The target is a PRC-barrel domain-containing protein: MMNISEFQMKDVVDVSNGKKLGSIGDIDINVTNGKIQAIIIGGSGRVLGFFGKEEEILIPWRNIVKIGEDVILVRLS

The starting antibody Fv, numbered sequentially along each chain, is: VH: QLQLQESGPGLVKPSETLTLTCTVSGGSISSILKFWVWIRQPPGKGLEWIGHINISDYTDYNPSLKSRVTVSVDTSKNQFSLKLNSVAATDTALYYCARSARRGGSLSADIWGQGTLVTVSS VL: QSALTQPASVSGSPGQSITISCTGTSSDVGGYEGFSWYQQHPGKAPELMIYKVDTRPSGVSDRFSGSKSGNTASLTISGLQAEDEADYYCSSNLDLTRIVFGGGTKLTVL

Here is the predicted structure of the unmutated complex.
Amino acid sequence: MMNISEFQMKDVVDVSNGKKLGSIGDIDINVTNGKIQAIIIGGSGRVLGFFGKEEEILIPWRNIVKIGEDVILVRLS
Amino acid sequence: QLQLQESGPGLVKPSETLTLTCTVSGGSISSILKFWVWIRQPPGKGLEWIGHINISDYTDYNPSLKSRVTVSVDTSKNQFSLKLNSVAATDTALYYCARSARRGGSLSADIWGQGTLVTVSS
Amino acid sequence: QSALTQPASVSGSPGQSITISCTGTSSDVGGYEGFSWYQQHPGKAPELMIYKVDTRPSGVSDRFSGSKSGNTASLTISGLQAEDEADYYCSSNLDLTRIVFGGGTKLTVL
């Protein structure tokens, strides 16, 4: 079983190119059914700072391929 | 130089469906960082957010309109669209398309179309 | 019925500073962490003046500044000019992606 802090500490990686996108900064939850709808990456300028912007990435839950011990794999396209 | 232009009918009959299209030029609609937004403004009144779509097909809508509204994207045409079902006189407004991005935990629209007036009348 | 309350109108004379307020009706912690301000001249589309509470997009005059205290955001315009006469809207998120606009404030330059 994984708590939120463990989930947020994992690196998020795009499976299509192997690039690290960053870590989870926020999570969108549907309060009616308790399910995660999306994860938000960025907002601190960490890995995304290469774009030179403060813009954040929204990744729908269905685009998560695998949640591993150290990484979360996502498919952006 | 990215620009947005609304297109669609200026007159729609009550109970019918309003469909508007926003054409994106001078740049690509295909960015995971952007939200493509519809906003309306009834004559003499304030701005009302309708909804938006991200290229990953994440959508969100104003709860007061959610049952009647659909926003979609067509990447092959570099366009996104609004469909509003069962229109009434209260849907008469100036309709804007816009581009926004999530910065510092909130969304802000940095590029706007010129707006298109839609009148709902018999 | 916006979740963000703005005064209906404000006025000032050329050269003065004026402030427009925007108060959230939600007491949720962090619910109004990011505020944006838009300027709309008659017959024109809105233009983003401030985002992230206090950040100006490129090309926006430094006479425009933003701030926040609690659930109230403020837009301050210094050195008021005739061209500043317009409607001003604040905006914020109700959640991760839902957006709300304030009711708007008409600024008159006397």

All structures and binding outcomes described here are computed rather than measured.

Trial 1 combines R to V at VH position 102 (CDR-H3) with K to Y at VL position 52 (CDR-L2). VH R102 touches target I40 and holds E56 through a salt bridge and a backbone hydrogen bond, while VL K52 pairs with target E54. As far as predicted binding goes, the combination is detrimental. No reliable complex emerges. Removing two positive charges opposite glutamates is a plausible cause, though neither mutation is isolated.

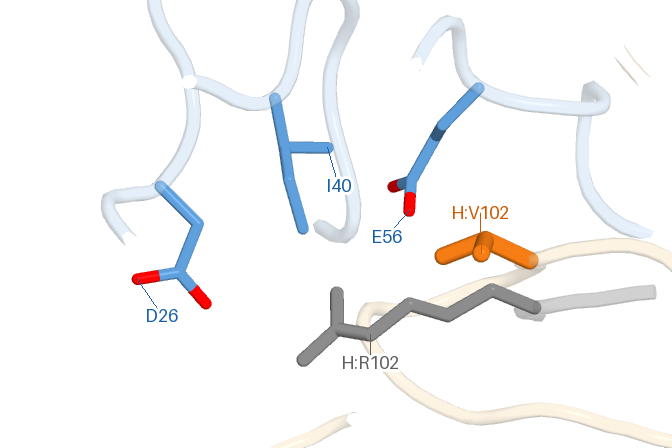
R to V at VH position 102, with the old side chain gray, the new one orange, and target D26, I40 and E56 blue. In every panel, a dashed line is a polar contact in that particular model; the description keeps to bonds found in a majority of the models.

Trial 2 changes T to I at VL position 97 (CDR-L3), where threonine grazes target L58. The computed call is no real difference, so the starting design stays. Isoleucine packs against L58, but VH R103 loses its packing with target E55, perhaps offsetting this.

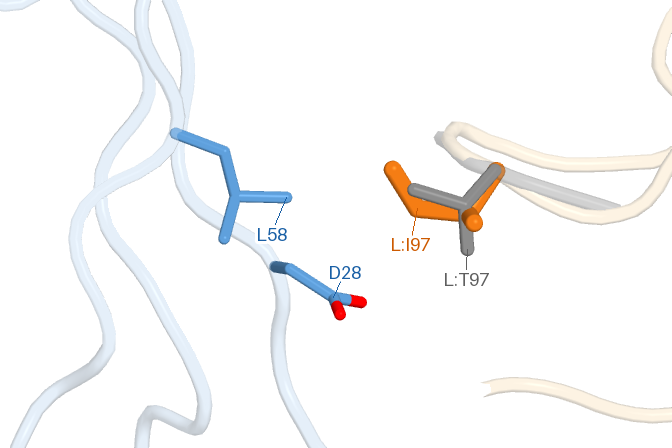
T to I at VL position 97, near target D28 and L58.

Trial 3 pairs D to G at VH position 57 (CDR-H2) with K to H at VL position 52. The aspartate's backbone hydrogen-bonds to target R62, and the lysine forms the E54 salt bridge. The variant shows a predicted affinity gain and becomes the best design so far. Glycine keeps the R62 bond, while histidine only brushes target G52 and K53. VH N54 and S56 gain hydrogen bonds to the target L58 backbone, and S56 trades target P60 and R62 for N63. CDR-H2 may sit more favorably, but either mutation could be responsible.

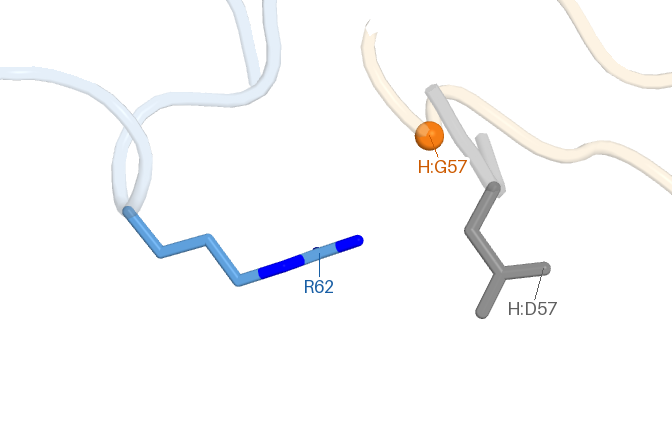
D to G at VH position 57, near target R62.

Trial 4 changes G to K at VH position 104 (CDR-H3), whose backbone hydrogen-bonds to target G52 and E56. Predicted binding is weaker. Lysine loses both bonds and only skims target E54 and E56, suggesting that backbone fit matters more here than complementary charge.

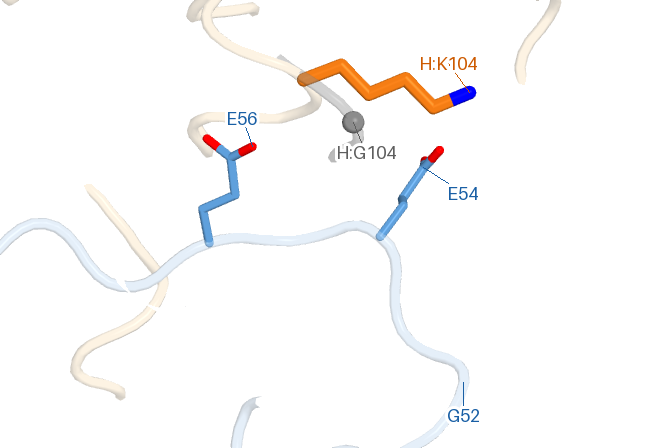
G to K at VH position 104, near target G52, E54 and E56.

Trial 5 combines I to V at VH position 32 (CDR-H1) with Y to V at VH position 58 (CDR-H2). The isoleucine rests on target I57 and L76, and the tyrosine on A38, L58 and P60. In this binder, the pair greatly reduces predicted binding, and the complex cannot be placed with confidence. Smaller side chains probably leave one or both hydrophobic patches poorly covered.

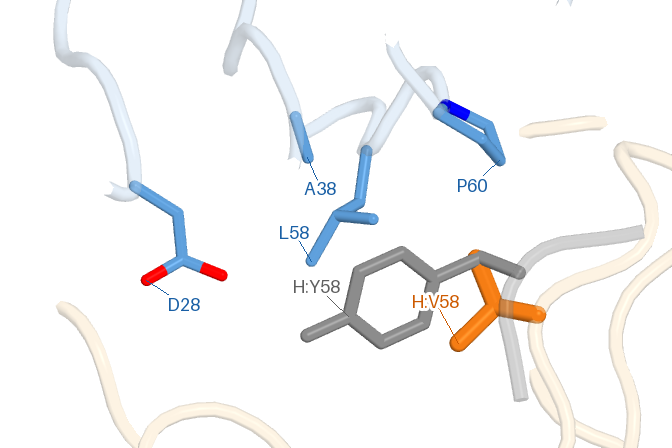
Y to V at VH position 58, near target A38, L58 and P60.

Trial 6 changes S to W at VH position 56 (CDR-H2) and R to N at VH position 102. The serine hydrogen-bonds to target L58 and N63, while the arginine engages E56 and L58. The modelled effect on binding is strongly detrimental. Without a dependable structure, crowding by tryptophan and loss of the E56 salt bridge both remain possible causes.

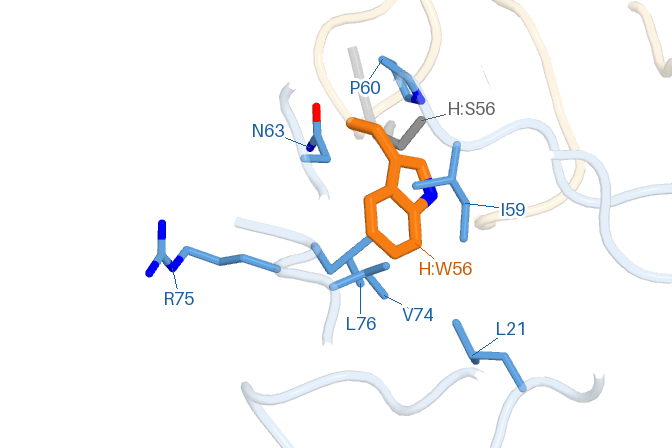
S to W at VH position 56, near target I59, P60, N63 and L76.

Trial 7 changes H to R at VL position 52, which lightly contacts target G52 and K53. For predicted binding, the mutation is detrimental. Arginine restores a salt bridge to target E54, but VH R103 and VL T55 lose contacts with target K53, and VH R102 leaves target L58. The charge pair apparently does not repay these losses.

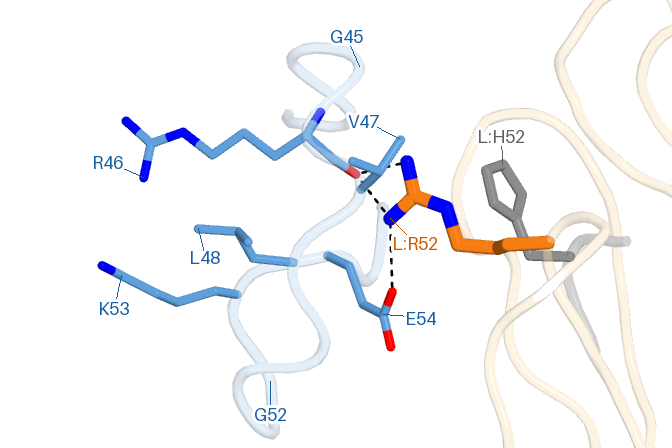
H to R at VL position 52, near target G52, K53 and E54.

Trial 8 combines R to Q at VH position 103 with G to K at VH position 104. The arginine lies along target K53 to E55 and forms a salt bridge with E55, while the glycine bonds to G52 and E56. The computed call is far worse. Packing on E55 and the E56 bond survive, but the salt bridge and G52 bond disappear. The drop exceeds that for lysine alone, suggesting that glutamine adds a cost.

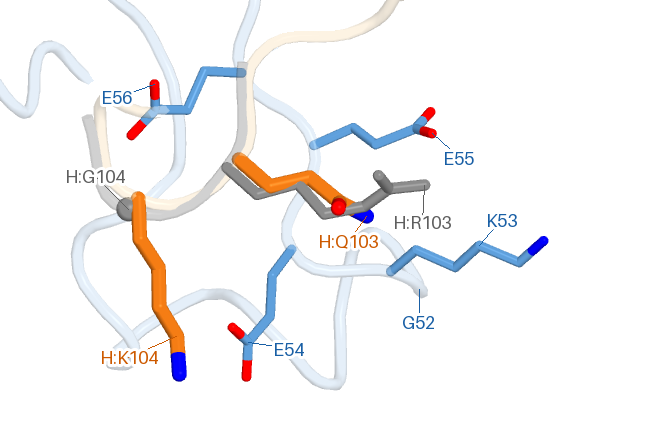
R to Q at VH position 103 and G to K at VH position 104, near target G52 through E56.

Trial 9 changes only R to Q at VH position 103, the partner of target E55. The variant shows a predicted affinity loss. Glutamine still touches E55 and hydrogen-bonds to the target K53 backbone, but these neutral contacts seem unable to replace the salt bridge.

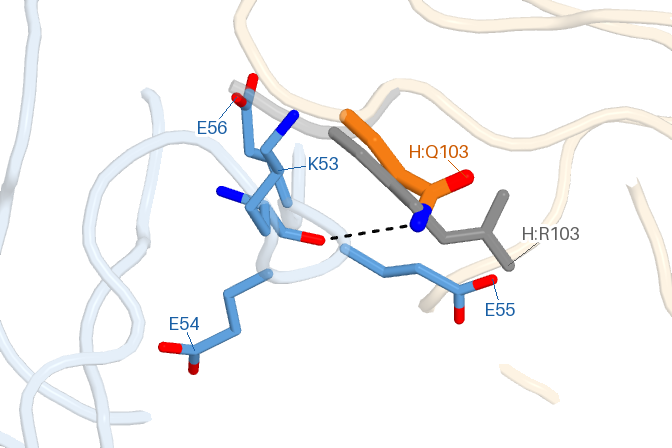
R to Q at VH position 103, near target K53 through E56.

Trial 10 changes G to Y at VH position 104, the glycine bonded to target G52 and E56. Binding is predicted to be much weaker. Tyrosine packs against target E54 and keeps the E56 bond, but the G52 bond and neighboring contacts with K53 vanish. As with lysine, a large side chain probably displaces the loop.

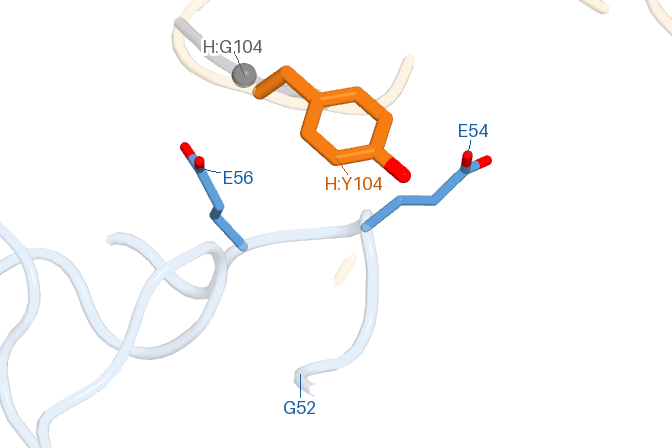
G to Y at VH position 104, near target G52, E54 and E56.

Trial 11 changes I to M at VH position 32, which sits against target I57 and L76. Here the mutation reduces predicted binding. Methionine touches the same residues, so the contacts do not explain the result, although its greater flexibility may carry a cost.

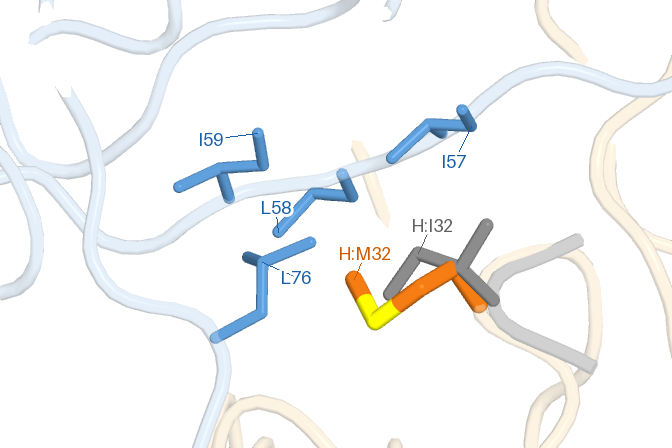
I to M at VH position 32, near target I57 and L76.

Trial 12 changes A to N at VH position 101 (CDR-H3), where alanine abuts target E55. The computed effect on binding is strongly detrimental. No trustworthy binding geometry is obtained, possibly because the site has little room beyond a methyl group.

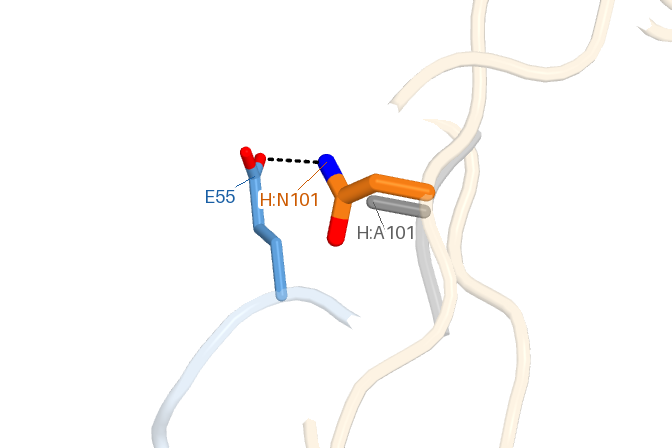
A to N at VH position 101, near target E55.

Trial 13 changes R to H at VH position 103, which spans target K53 to E55. In terms of expected binding, the mutation is detrimental. Histidine retains only packing against E55. Shorter and mostly uncharged, it probably suffers, like glutamine, from the missing salt bridge.

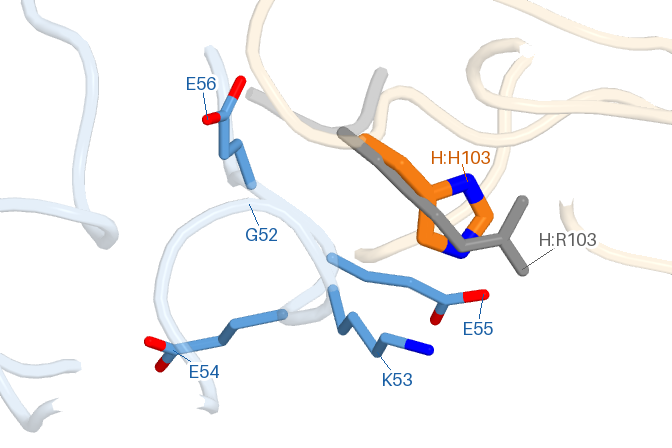
R to H at VH position 103, near target G52 through E56.

Trial 14 changes L to N at VH position 33 (CDR-H1), where leucine touches target E55 and I57. The predicted call is better, making this the best design so far. Asparagine gives up I57 but adds a hydrogen bond to E55, and VH S56 gains contact with target I59. An amide likely suits the neighboring carboxylate better than a hydrocarbon does.

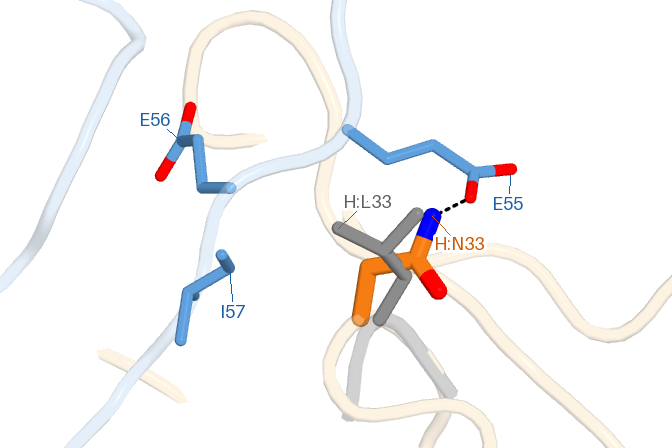
L to N at VH position 33, near target E55, E56 and I57.

Trial 15 changes S to P at VH position 56, which touches target I59 and hydrogen-bonds to L58 and N63. The variant gains predicted affinity and is carried forward. Proline loses the L58 bond, keeps the backbone bond to N63, and packs against both I59 and L76. Its nonpolar ring probably suits this hydrophobic patch and may also stiffen the loop.

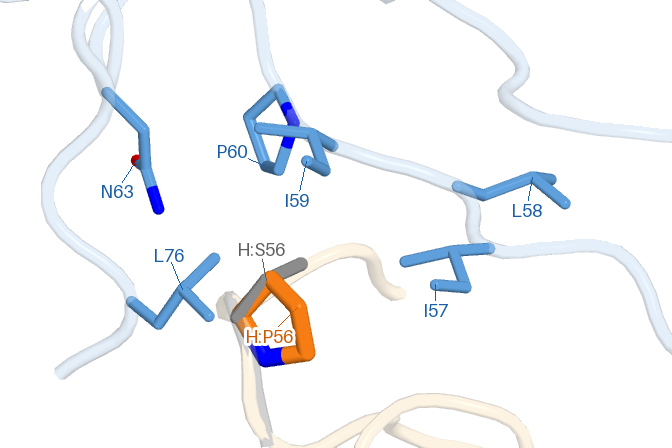
S to P at VH position 56, near target L58, I59, N63 and L76.

Trial 16 changes Y to P at VH position 58, whose ring covers target A38, L58 and P60. Modelled binding is much weaker. Proline reaches only L58, while VH F35 and N54 lose their contacts with that residue and VH P56 leaves target I59. The tyrosine therefore seems to support the surrounding interface as well.

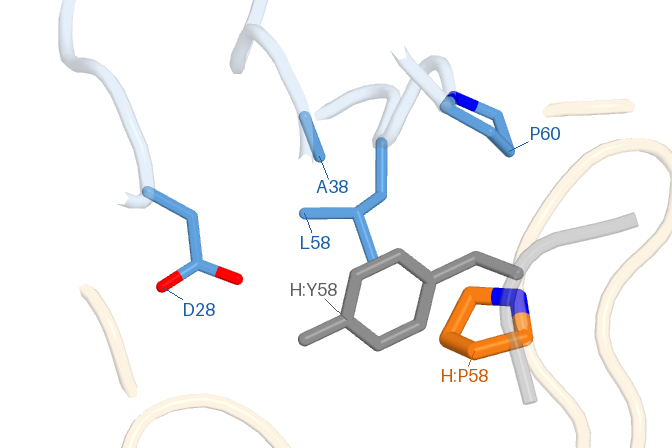
Y to P at VH position 58, near target A38, L58 and P60.

Trial 17 combines Y to H at VH position 58, over the same patch, with A to R at VH position 101, beside target E55. Together they sharply reduce predicted binding. Histidine keeps only target L58. The new arginine forms a salt bridge with E55, but VH R103 loses its own. Reduced packing and competition for one glutamate may both contribute.

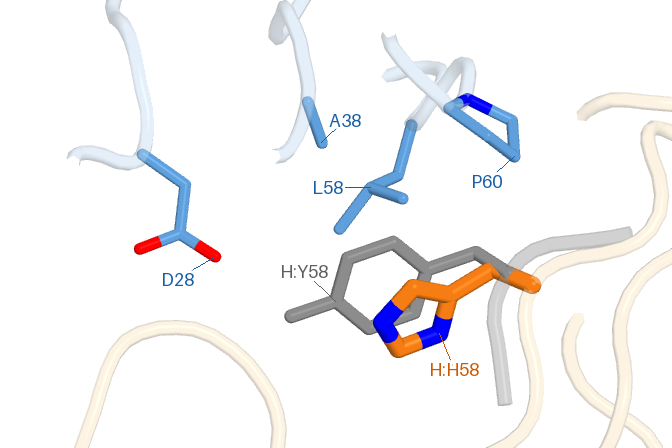
Y to H at VH position 58, near target A38, L58 and P60.

Trial 18 changes R to Y at VH position 103, which contacts target K53 and pairs with E55. The predicted effect on binding is detrimental. Tyrosine lies against K53 and E54 but loses E55, again pointing to the value of the salt bridge.

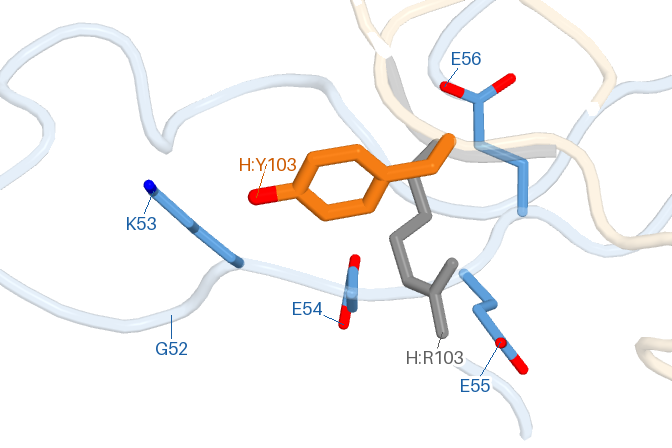
R to Y at VH position 103, near target G52 through E56.

The best design overall comes from trial 15, with a confidently modelled interface and far better predicted binding than the start. It carries L to N at position 33, S to P at position 56 and D to G at position 57 in VH, and K to H at position 52 in VL: VH: QLQLQESGPGLVKPSETLTLTCTVSGGSISSINKFWVWIRQPPGKGLEWIGHINIPGYTDYNPSLKSRVTVSVDTSKNQFSLKLNSVAATDTALYYCARSARRGGSLSADIWGQGTLVTVSS VL: QSALTQPASVSGSPGQSITISCTGTSSDVGGYEGFSWYQQHPGKAPELMIYHVDTRPSGVSDRFSGSKSGNTASLTISGLQAEDEADYYCSSNLDLTRIVFGGGTKLTVL

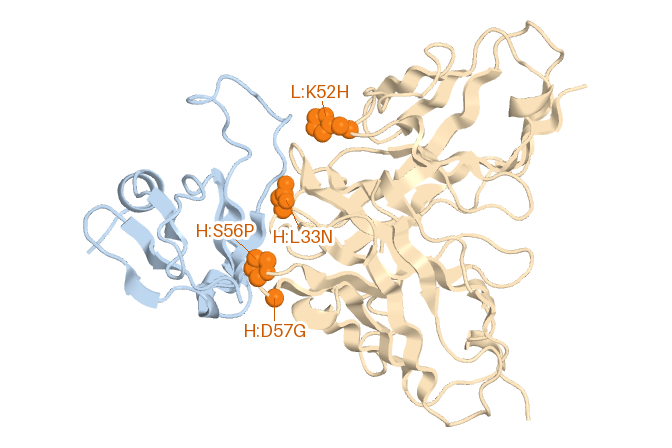
The final complex, with the target pale blue, the binder pale orange, and side chains that differ from the start as orange spheres.

The predictions favor a binder that serves two adjoining target surfaces. At the acidic loop, they favor positive VH K34 and R103 and polar N33 around target E55, with VH R102 paired to target E56, although R102 is never varied alone. Small residues are preferred nearby: alanine at VH position 101 and glycine at VH position 104, whose backbone bonds to the target.

On the hydrophobic surface formed by target A38, I57 through P60, and L76, they favor branched I32, compact P56 and aromatic Y58 in VH. VH G57 and VL H52 improve on the starting residues as a pair. Changes to avoid are neutral replacements for VH R103, bulk at VH positions 101 and 104, smaller residues at VH position 58, and new salt bridges that displace existing contacts.